The target is the transposase IS204/IS1001/IS1096/IS1165 zinc-finger domain-containing protein from Candidatus Competibacteraceae, or possibly one domain of it.

Target sequence: MTENEVFEMILGIKEIQVDRVDWQDQSLHIHCSSIFEETLCPHCLKKRQVVNQTYERSFRDLPIAGKEVYVHLNQRQFYCPDCDRYFNESFSFVDPKRTMTRRYERYVYECCKASTIQKISAQEVNAH

Starting minibinder: EDFLEFLAYGLRRFRRRAEKRGRDGNESDAFYAVAQFLLELYANGMSIREIEREFERYLREFLQ

Predicted starting complex, target first:
């Protein structure tokens, strides 16, 4: 099993493959690409494969071995001839327009919730 | 490297045990947790043999 395959398993994102893993001092960069040439139009639900343009995207994911993790891939914009509209492909691991994966957003939320609880508990102890 | 092969083996082994128990769509979070556990031990200088022993204990506790 290659390094790319290991990180494919850790990411667990069915619609992407890992092309390269770049280890830096404080960060880990996982470069990915889509494995499907087609996507469904969100209006008519027909398969479309005509790519109009691509956007470079980076998504923050859960840290690994003390390193910040960034997932990099190009998001494709497709054209739907039946609807005469452009639409961006969606990804299972991130909500639209977000720069953090859903699991990283949950991690941050849980860390913030735990920190708030610790502050409240410390204030109650000190008040005595 | 030898550790990457061990990590790959450990992740496949965890997946097989989890599937036997009917685990659902949180598998990527579980794979992350297993990978983080193994990587932390390796980064702290533990040998692959020692990590394997700790991993067996981890699997019994985590999959309880």
């Amino acid at each position: 099993m290659t390094e790319n395959e290991v990180f494919e398993m850790i990411l667990g994102i069915k619609e992407i493959q890992v092309d390269r893993v770049d280890w830096q001092d404080q960060s880990l960069h996982i470069h990915c690409s889509s494995i499907f040439e087609e996507t469904l139009c969100p209006h008519c639900l027909k398969k479309r494969q005509v790519v109009n343009q691509t956007y470079e995207r980076s998504f923050r994911d859960l840290p690994i071995a003390g390193k910040e993790v960034y997932v990099h891939l190009n998001q494709r914009q497709f054209y739907c001839p039946d609807c005469d509209r452009y639409f961006n492909e969606s990804f299972s691991f991130v909500d639209p327009k977000r720069t953090m994966t859903r699991r990283y957003e949950r991690y941050v939320y849980e860390c913030c919730k735990a920190s708030t609880i610790q502050k409240i508990s410390a204030q109650e102890v000190n008040a005595h | 490297e030898d550790f990457l092969e061990f990590l790959a083996y450990g992740l496949r082994r965890f997946r097989r045990r989890a599937e036997k128990r009917g685990r659902d769509g949180n598998e990527s979070d579980a794979f992350y947790a297993v990978a983080q556990f193994l990587l932390e031990l390796y980064a702290n200088g533990m040998s692959i043999r020692e990590i394997e022993r700790e991993f067996e204990r981890y699997l019994r506790e985590f999959l309880q």

Every structure and outcome here is computed rather than measured, so take each as a plausible but untested prediction.

## Mutant 1

We begin in the binder's first helix with Leu11→Met + Arg15→Tyr, which scores below the starting design, our reference. Leu11 normally rests against the target's Met9 and Ile10, while Arg15 only grazes Met9. The mutant cannot be placed reliably, so its contacts are unknown. Perhaps flexible methionine fits that greasy patch less snugly, but the tyrosine could equally be responsible.

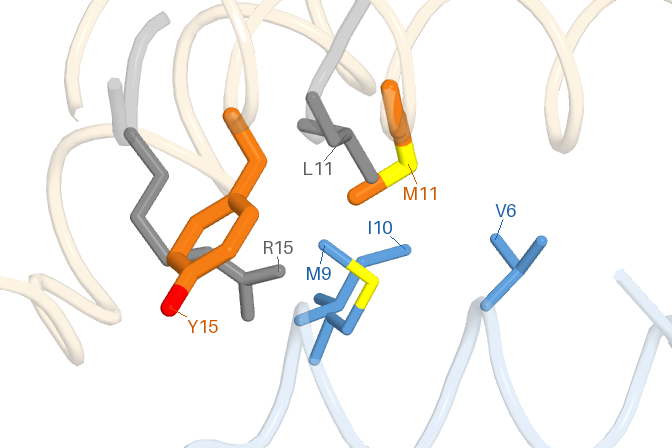
Leu11→Met + Arg15→Tyr near the target's Val6, Met9 and Ile10, with old side chains in gray, new ones in orange and target residues in blue. Each close-up shows one of several predicted models, with close polar atoms joined by dashes; a bond that most other predictions lack is treated as absent in the text.

## Mutant 2

Ala8→Ile + Leu11→Tyr is predicted to impair binding. In the reference, little Ala8 sits against the target's Met1, a helical turn from Leu11 on Met9 and Ile10. Both swaps add bulk to this face, so crowding is a reasonable guess, though there is no dependable pose to check.

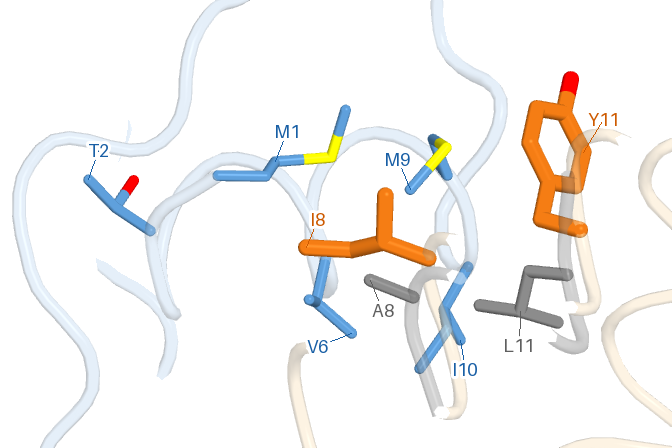
Ala8→Ile + Leu11→Tyr beside the target's Met1, Val6, Met9 and Ile10.

## Mutant 3

With Ala8→Gln + Glu40→Ile, the design scores below the reference. Glu40, in the second helix, has no lasting contact to lose, whereas Ala8 touches the target's Met1. A longer, polar side chain may suit that spot poorly, but the pose is uncertain and neither swap is tested alone.

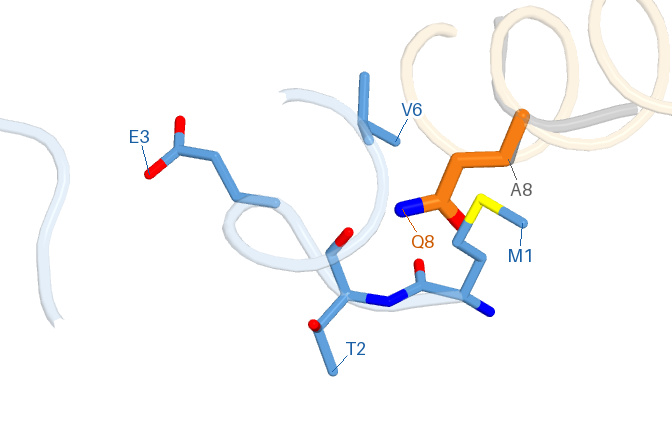
Ala8→Gln laid onto the earlier design's pose, near the target's Met1, Glu3 and Val6.

## Mutant 4

Arg12→Gln + Ser28→Ala scores above the reference, and both swaps carry forward. In the first helix, Gln12 lies against the target's Met1 as arginine did. In the second, Ala28 keeps serine's contact with the target's Gly12, although the backbone hydrogen bond to Arg103 drops out. These contacts don't explain the gain. Alanine's preference for helices might contribute, as might shedding a positive charge.

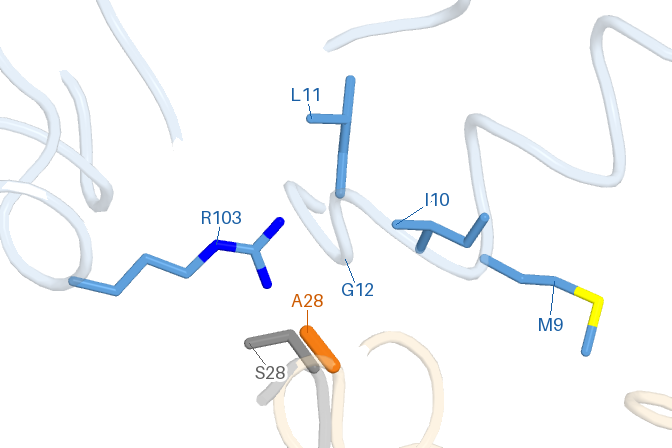
Ser28→Ala beside the target's Leu11, Gly12 and Arg103.

## Mutant 5

Next comes Leu11→Tyr + Asp29→Glu + Tyr32→His, predicted to impair binding severely. Besides Leu11's hydrophobic contacts, the swaps put much of the second helix's grip at stake. Asp29 forms salt bridges with the target's Arg103 and Arg106. Tyr32 nestles among Ile10, Leu62, Pro63 and Ile64 and hydrogen-bonds to the Pro63 backbone. No trustworthy pose emerges, and we cannot apportion the blame, although tyrosine at 11 has now appeared in two losing mutants.

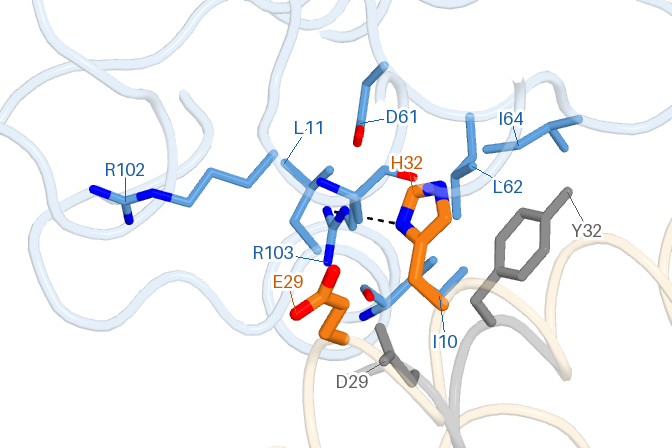
Tyr32→His + Asp29→Glu near the target's Ile10, Leu62, Ile64 and Arg103.

## Mutant 6

Leu7→Met + Ala8→Phe scores far below the reference. These first-helix neighbours ordinarily touch the target's Val6 and Met1, respectively. Both replacements are hydrophobic, so greasiness alone is evidently not enough. The model cannot settle on a placement, but a phenyl ring may simply be too large for alanine's space.

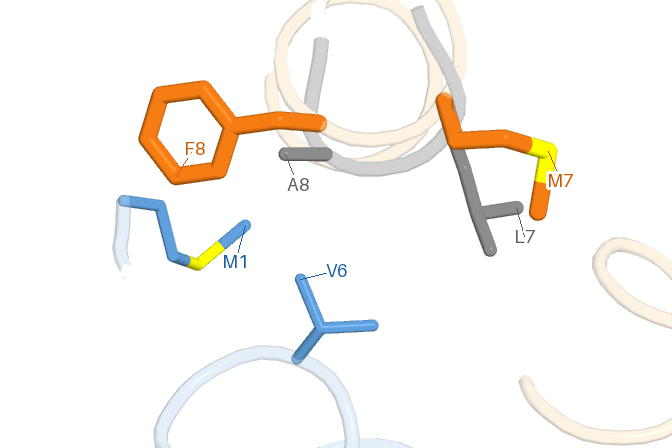
Leu7→Met + Ala8→Phe laid onto the earlier design's pose, by the target's Met1 and Val6.

## Mutant 7

On its own, Glu40→Thr is predicted to improve binding, and it joins the reference. Glutamate had no steady partner, while threonine just brushes the target's Ala65. A short, uncharged side chain may sit more comfortably at this edge, though so light a touch is only a partial explanation. Isoleucine here accompanied a loss, but that mutant also changed Ala8.

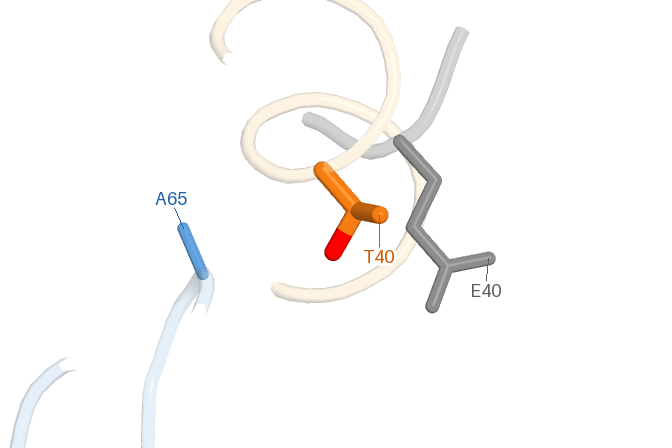
Glu40→Thr next to the target's Ala65.

## Mutant 8

For Ala8→Lys + Phe31→Glu, the score falls far below the reference. The original residues, one on each of the first two helices, lean on the target's Met1 and Met9, respectively. Putting charges against these methionines could cost hydration without offering a salt bridge in return. That remains an inference, since the mutant has no convincing pose.

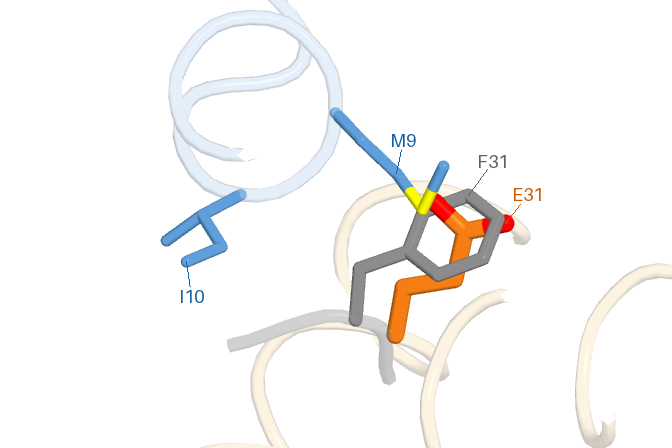
Phe31→Glu near the target's Met9 and Ile10.

## Mutant 9

Leu4→Ile + Ala28→Arg + Phe31→Thr scores below the reference. Ile4, in the first helix, keeps the contact with the target's Glu3, and Thr31 keeps the one with Met9. Arg28 still touches Gly12 and adds a hydrogen bond to the backbone of the target's Leu11, but it brings its positive charge close to Arg103.

Elsewhere, the binder's Arg15 settles onto Met9, while Asp29 loses its salt bridge to Arg103 and Tyr32 loses Ile10. Repulsion between Arg28 and Arg103 is a plausible cause, though it is not isolated.

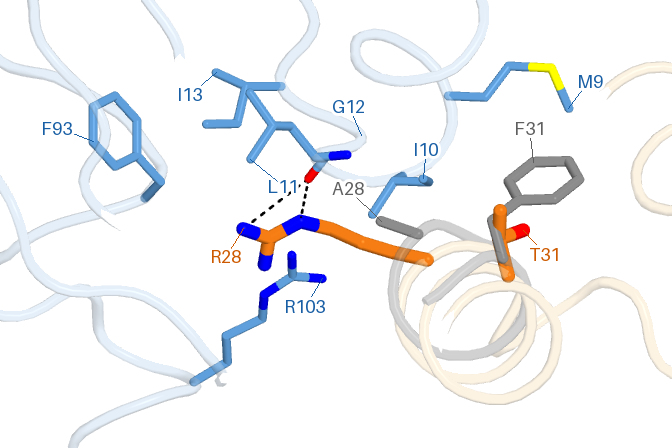
Ala28→Arg + Phe31→Thr among the target's Met9, Leu11, Gly12 and Arg103.

## Mutant 10

Phe31→Asn + Gln36→Asp is predicted to improve binding, giving us a new reference. Asn31 still lies against the target's Met9 and now hydrogen-bonds to its backbone, which phenylalanine's ring cannot do. Further along the second helix, Asp36 gives up glutamine's contact with Ile64 but retains a hydrogen bond to the Ala65 backbone.

The new bond at 31 is an attractive explanation, although the swaps share the credit. Glutamate and threonine there both appeared in losing mutants, so asparagine's particular geometry may matter more than polarity alone.

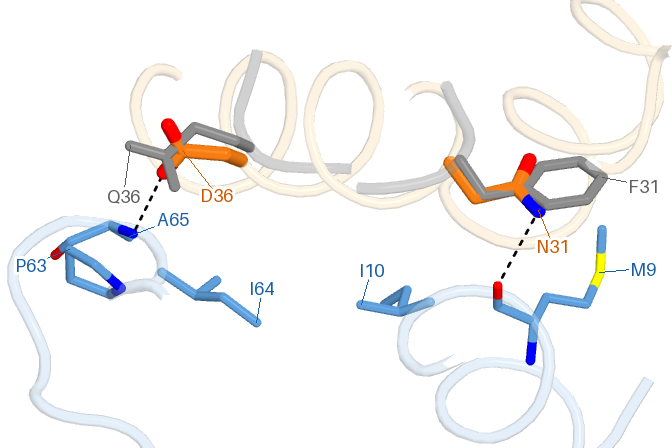
Phe31→Asn + Gln36→Asp with the target's Met9, Ile64 and Ala65.

## Mutant 11

Arg15→Phe + Asn26→Phe lands far below the reference in score. Arg15 and the loop residue Asn26 each skim the target's Met9, and neither phenylalanine finds a stable contact. The binder's Ala28 picks up Gly12, which had slipped from contact, but Tyr32 comes away from Ile10. The rings may be left exposed or may disturb the loop, though the contacts hardly account for so large a drop.

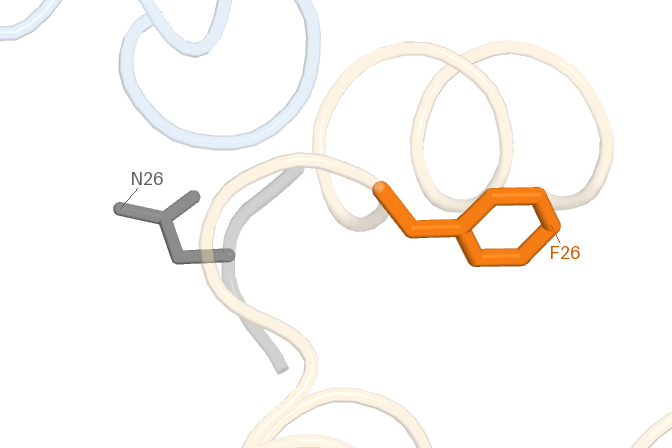
Asn26→Phe with the old binder laid onto the new pose, and no target residue close enough to draw.

## Mutant 12

Two first-helix swaps, Tyr9→Glu + Arg15→Gln, score above the reference and are kept. The binder's position 9 has no steady target contact before or after, and Gln15 grazes the target's Met9 just as arginine did. The contacts offer no explanation. Both swaps make the binder more negative, which might suit a site containing Arg103 and Arg106.

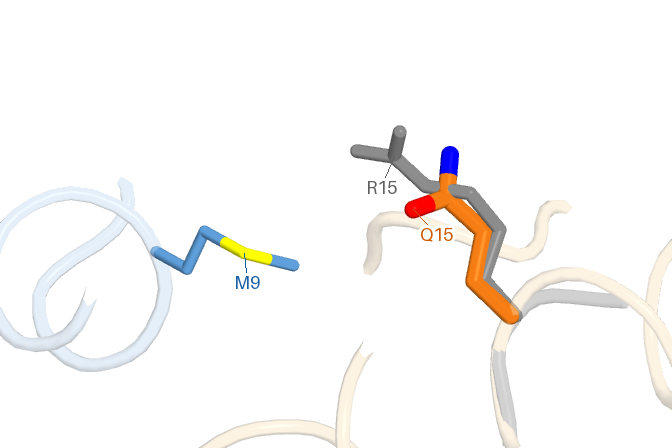
Arg15→Gln near the target's Met9.

## Mutant 13

The prediction for Leu4→Ile + Tyr32→His + Phe62→Val is improved binding, and all three enter the reference. Ile4 stays on the target's Glu3, and the binder's position 62, in the third helix, still makes no steady contact. His32 no longer rests on Pro63, yet it keeps the hydrogen bond to that backbone and touches the target's Ile10, Leu62 and Ile64. Ala28 also recovers the backbone hydrogen bond to Arg103.

The smaller ring may let the helix seat better, but no swap is isolated. Ile4 and His32 each appeared in an earlier losing mutant, so a failed combination need not condemn every member.

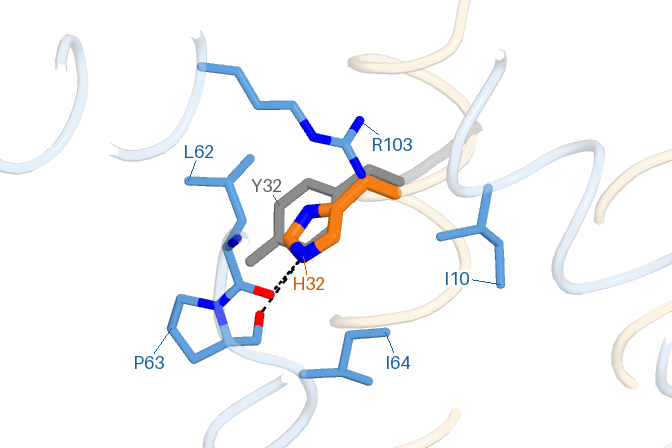
Tyr32→His among the target's Ile10, Leu62, Pro63 and Ile64.

## Mutant 14

Glu56→Asp scores about level with the reference, which stays as it is. Neither residue at this third-helix position has a regular target contact. Shortening the side chain while keeping its charge apparently matters little here.

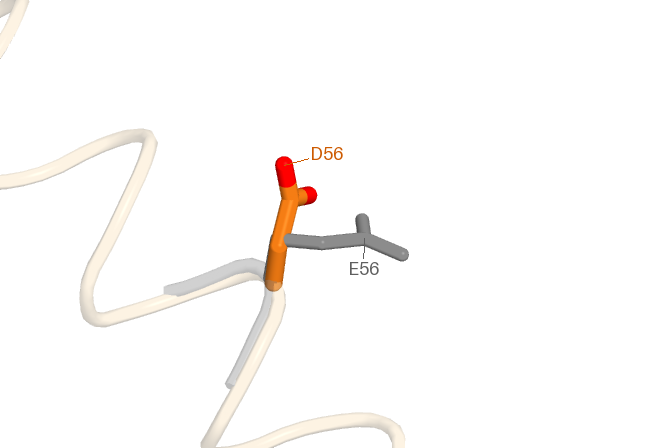
Glu56→Asp, with no target residue near enough to show.

## Mutant 15

Ala8→Gly leaves predicted binding essentially unchanged, so alanine stays. Where alanine rests on the target's Met1, glycine only brushes Met1 and Val6. The methyl group therefore seems dispensable. Since every larger residue tried here came in a losing pair, smallness may matter more than the contact itself.

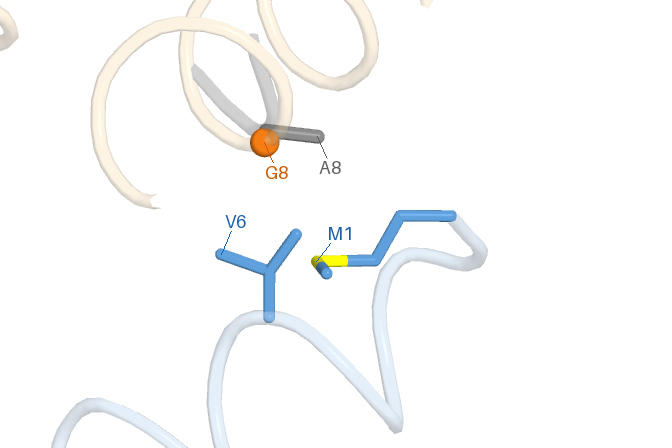
Ala8→Gly beside the target's Met1 and Val6.

## Mutant 16

Ile48→Leu scores neither clearly above nor below the reference and is not adopted. This third-helix position holds no steady target contact with either residue, and exchanging similarly sized hydrophobic side chains probably disturbs little.

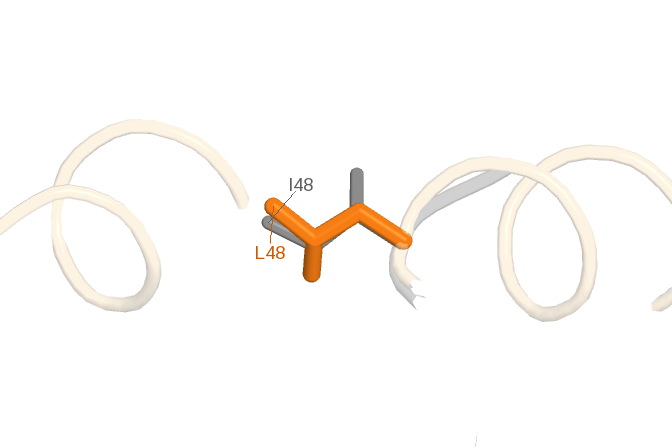
Ile48→Leu, with no target residue within drawing range.

## Mutant 17

Ala35→Arg + Leu39→Gln is predicted to impair binding sharply. On the reference's second helix, Ala35 fits against the target's Ile10, and Leu39 covers Trp23 and Ile64. The swaps bring a long, charged side chain and a polar amide to this hydrophobic surface. Either could spoil the fit, and the mutant's position on the target is unresolved.

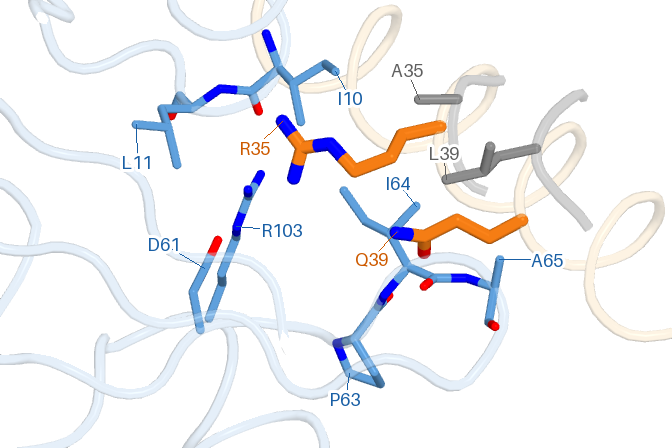
Ala35→Arg + Leu39→Gln laid onto the earlier design's pose, near the target's Ile10, Ile64 and Ala65.

## What this target wants

The best design overall is mutant 13, which scores far above the start and has a confidently predicted interface. It carries Leu4→Ile + Tyr9→Glu + Arg12→Gln + Arg15→Gln + Ser28→Ala + Phe31→Asn + Tyr32→His + Gln36→Asp + Glu40→Thr + Phe62→Val.

Final sequence: EDFIEFLAEGLQRFQRRAEKRGRDGNEADANHAVADFLLTLYANGMSIREIEREFERYLREVLQ

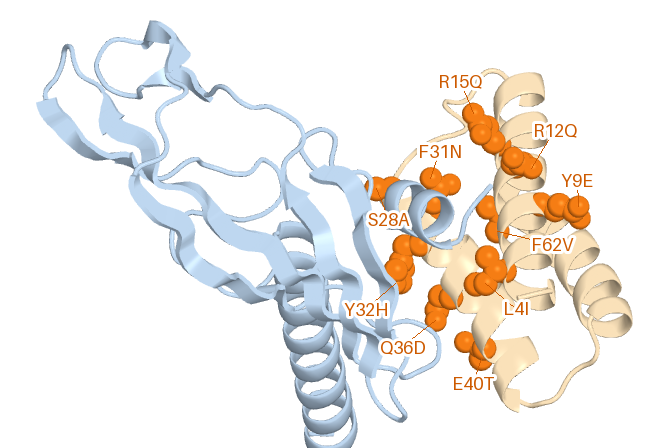
The whole final complex, with the target in pale blue, the binder in pale orange and side chains that differ from the start as orange spheres.

The predictions favor a first helix that lies closely along the target's N-terminal stretch. Leucines at binder positions 7 and 11 cover Val6 and Met9, with Ile4 against Glu3 and Gln12 against Met1. Position 8, also by Met1, appears to need a small residue, alanine or glycine.

On the second helix, they favor hydrophobic packing combined with compact polar groups that reach the target's backbone. Ala35 meets Ile10, Leu39 covers Trp23 and Ile64, and Thr40 rests on Ala65. Asn31, His32 and Asp36 hydrogen-bond to the backbones of Met9, Pro63 and Ala65, respectively, with the histidine ring also lying against Ile10, Leu62 and Ile64. The target's Arg103 is met by the backbone of small Ala28 and the negative charge of Asp29.

The predictions disfavor bulk at binder position 8, methionine or tyrosine at 11, aromatic rings at 15 and 26, positive charge beside the target's Arg103, and long polar or charged side chains at 35 and 39. Each of these warnings comes from combined swaps, so it is less certain for any single residue.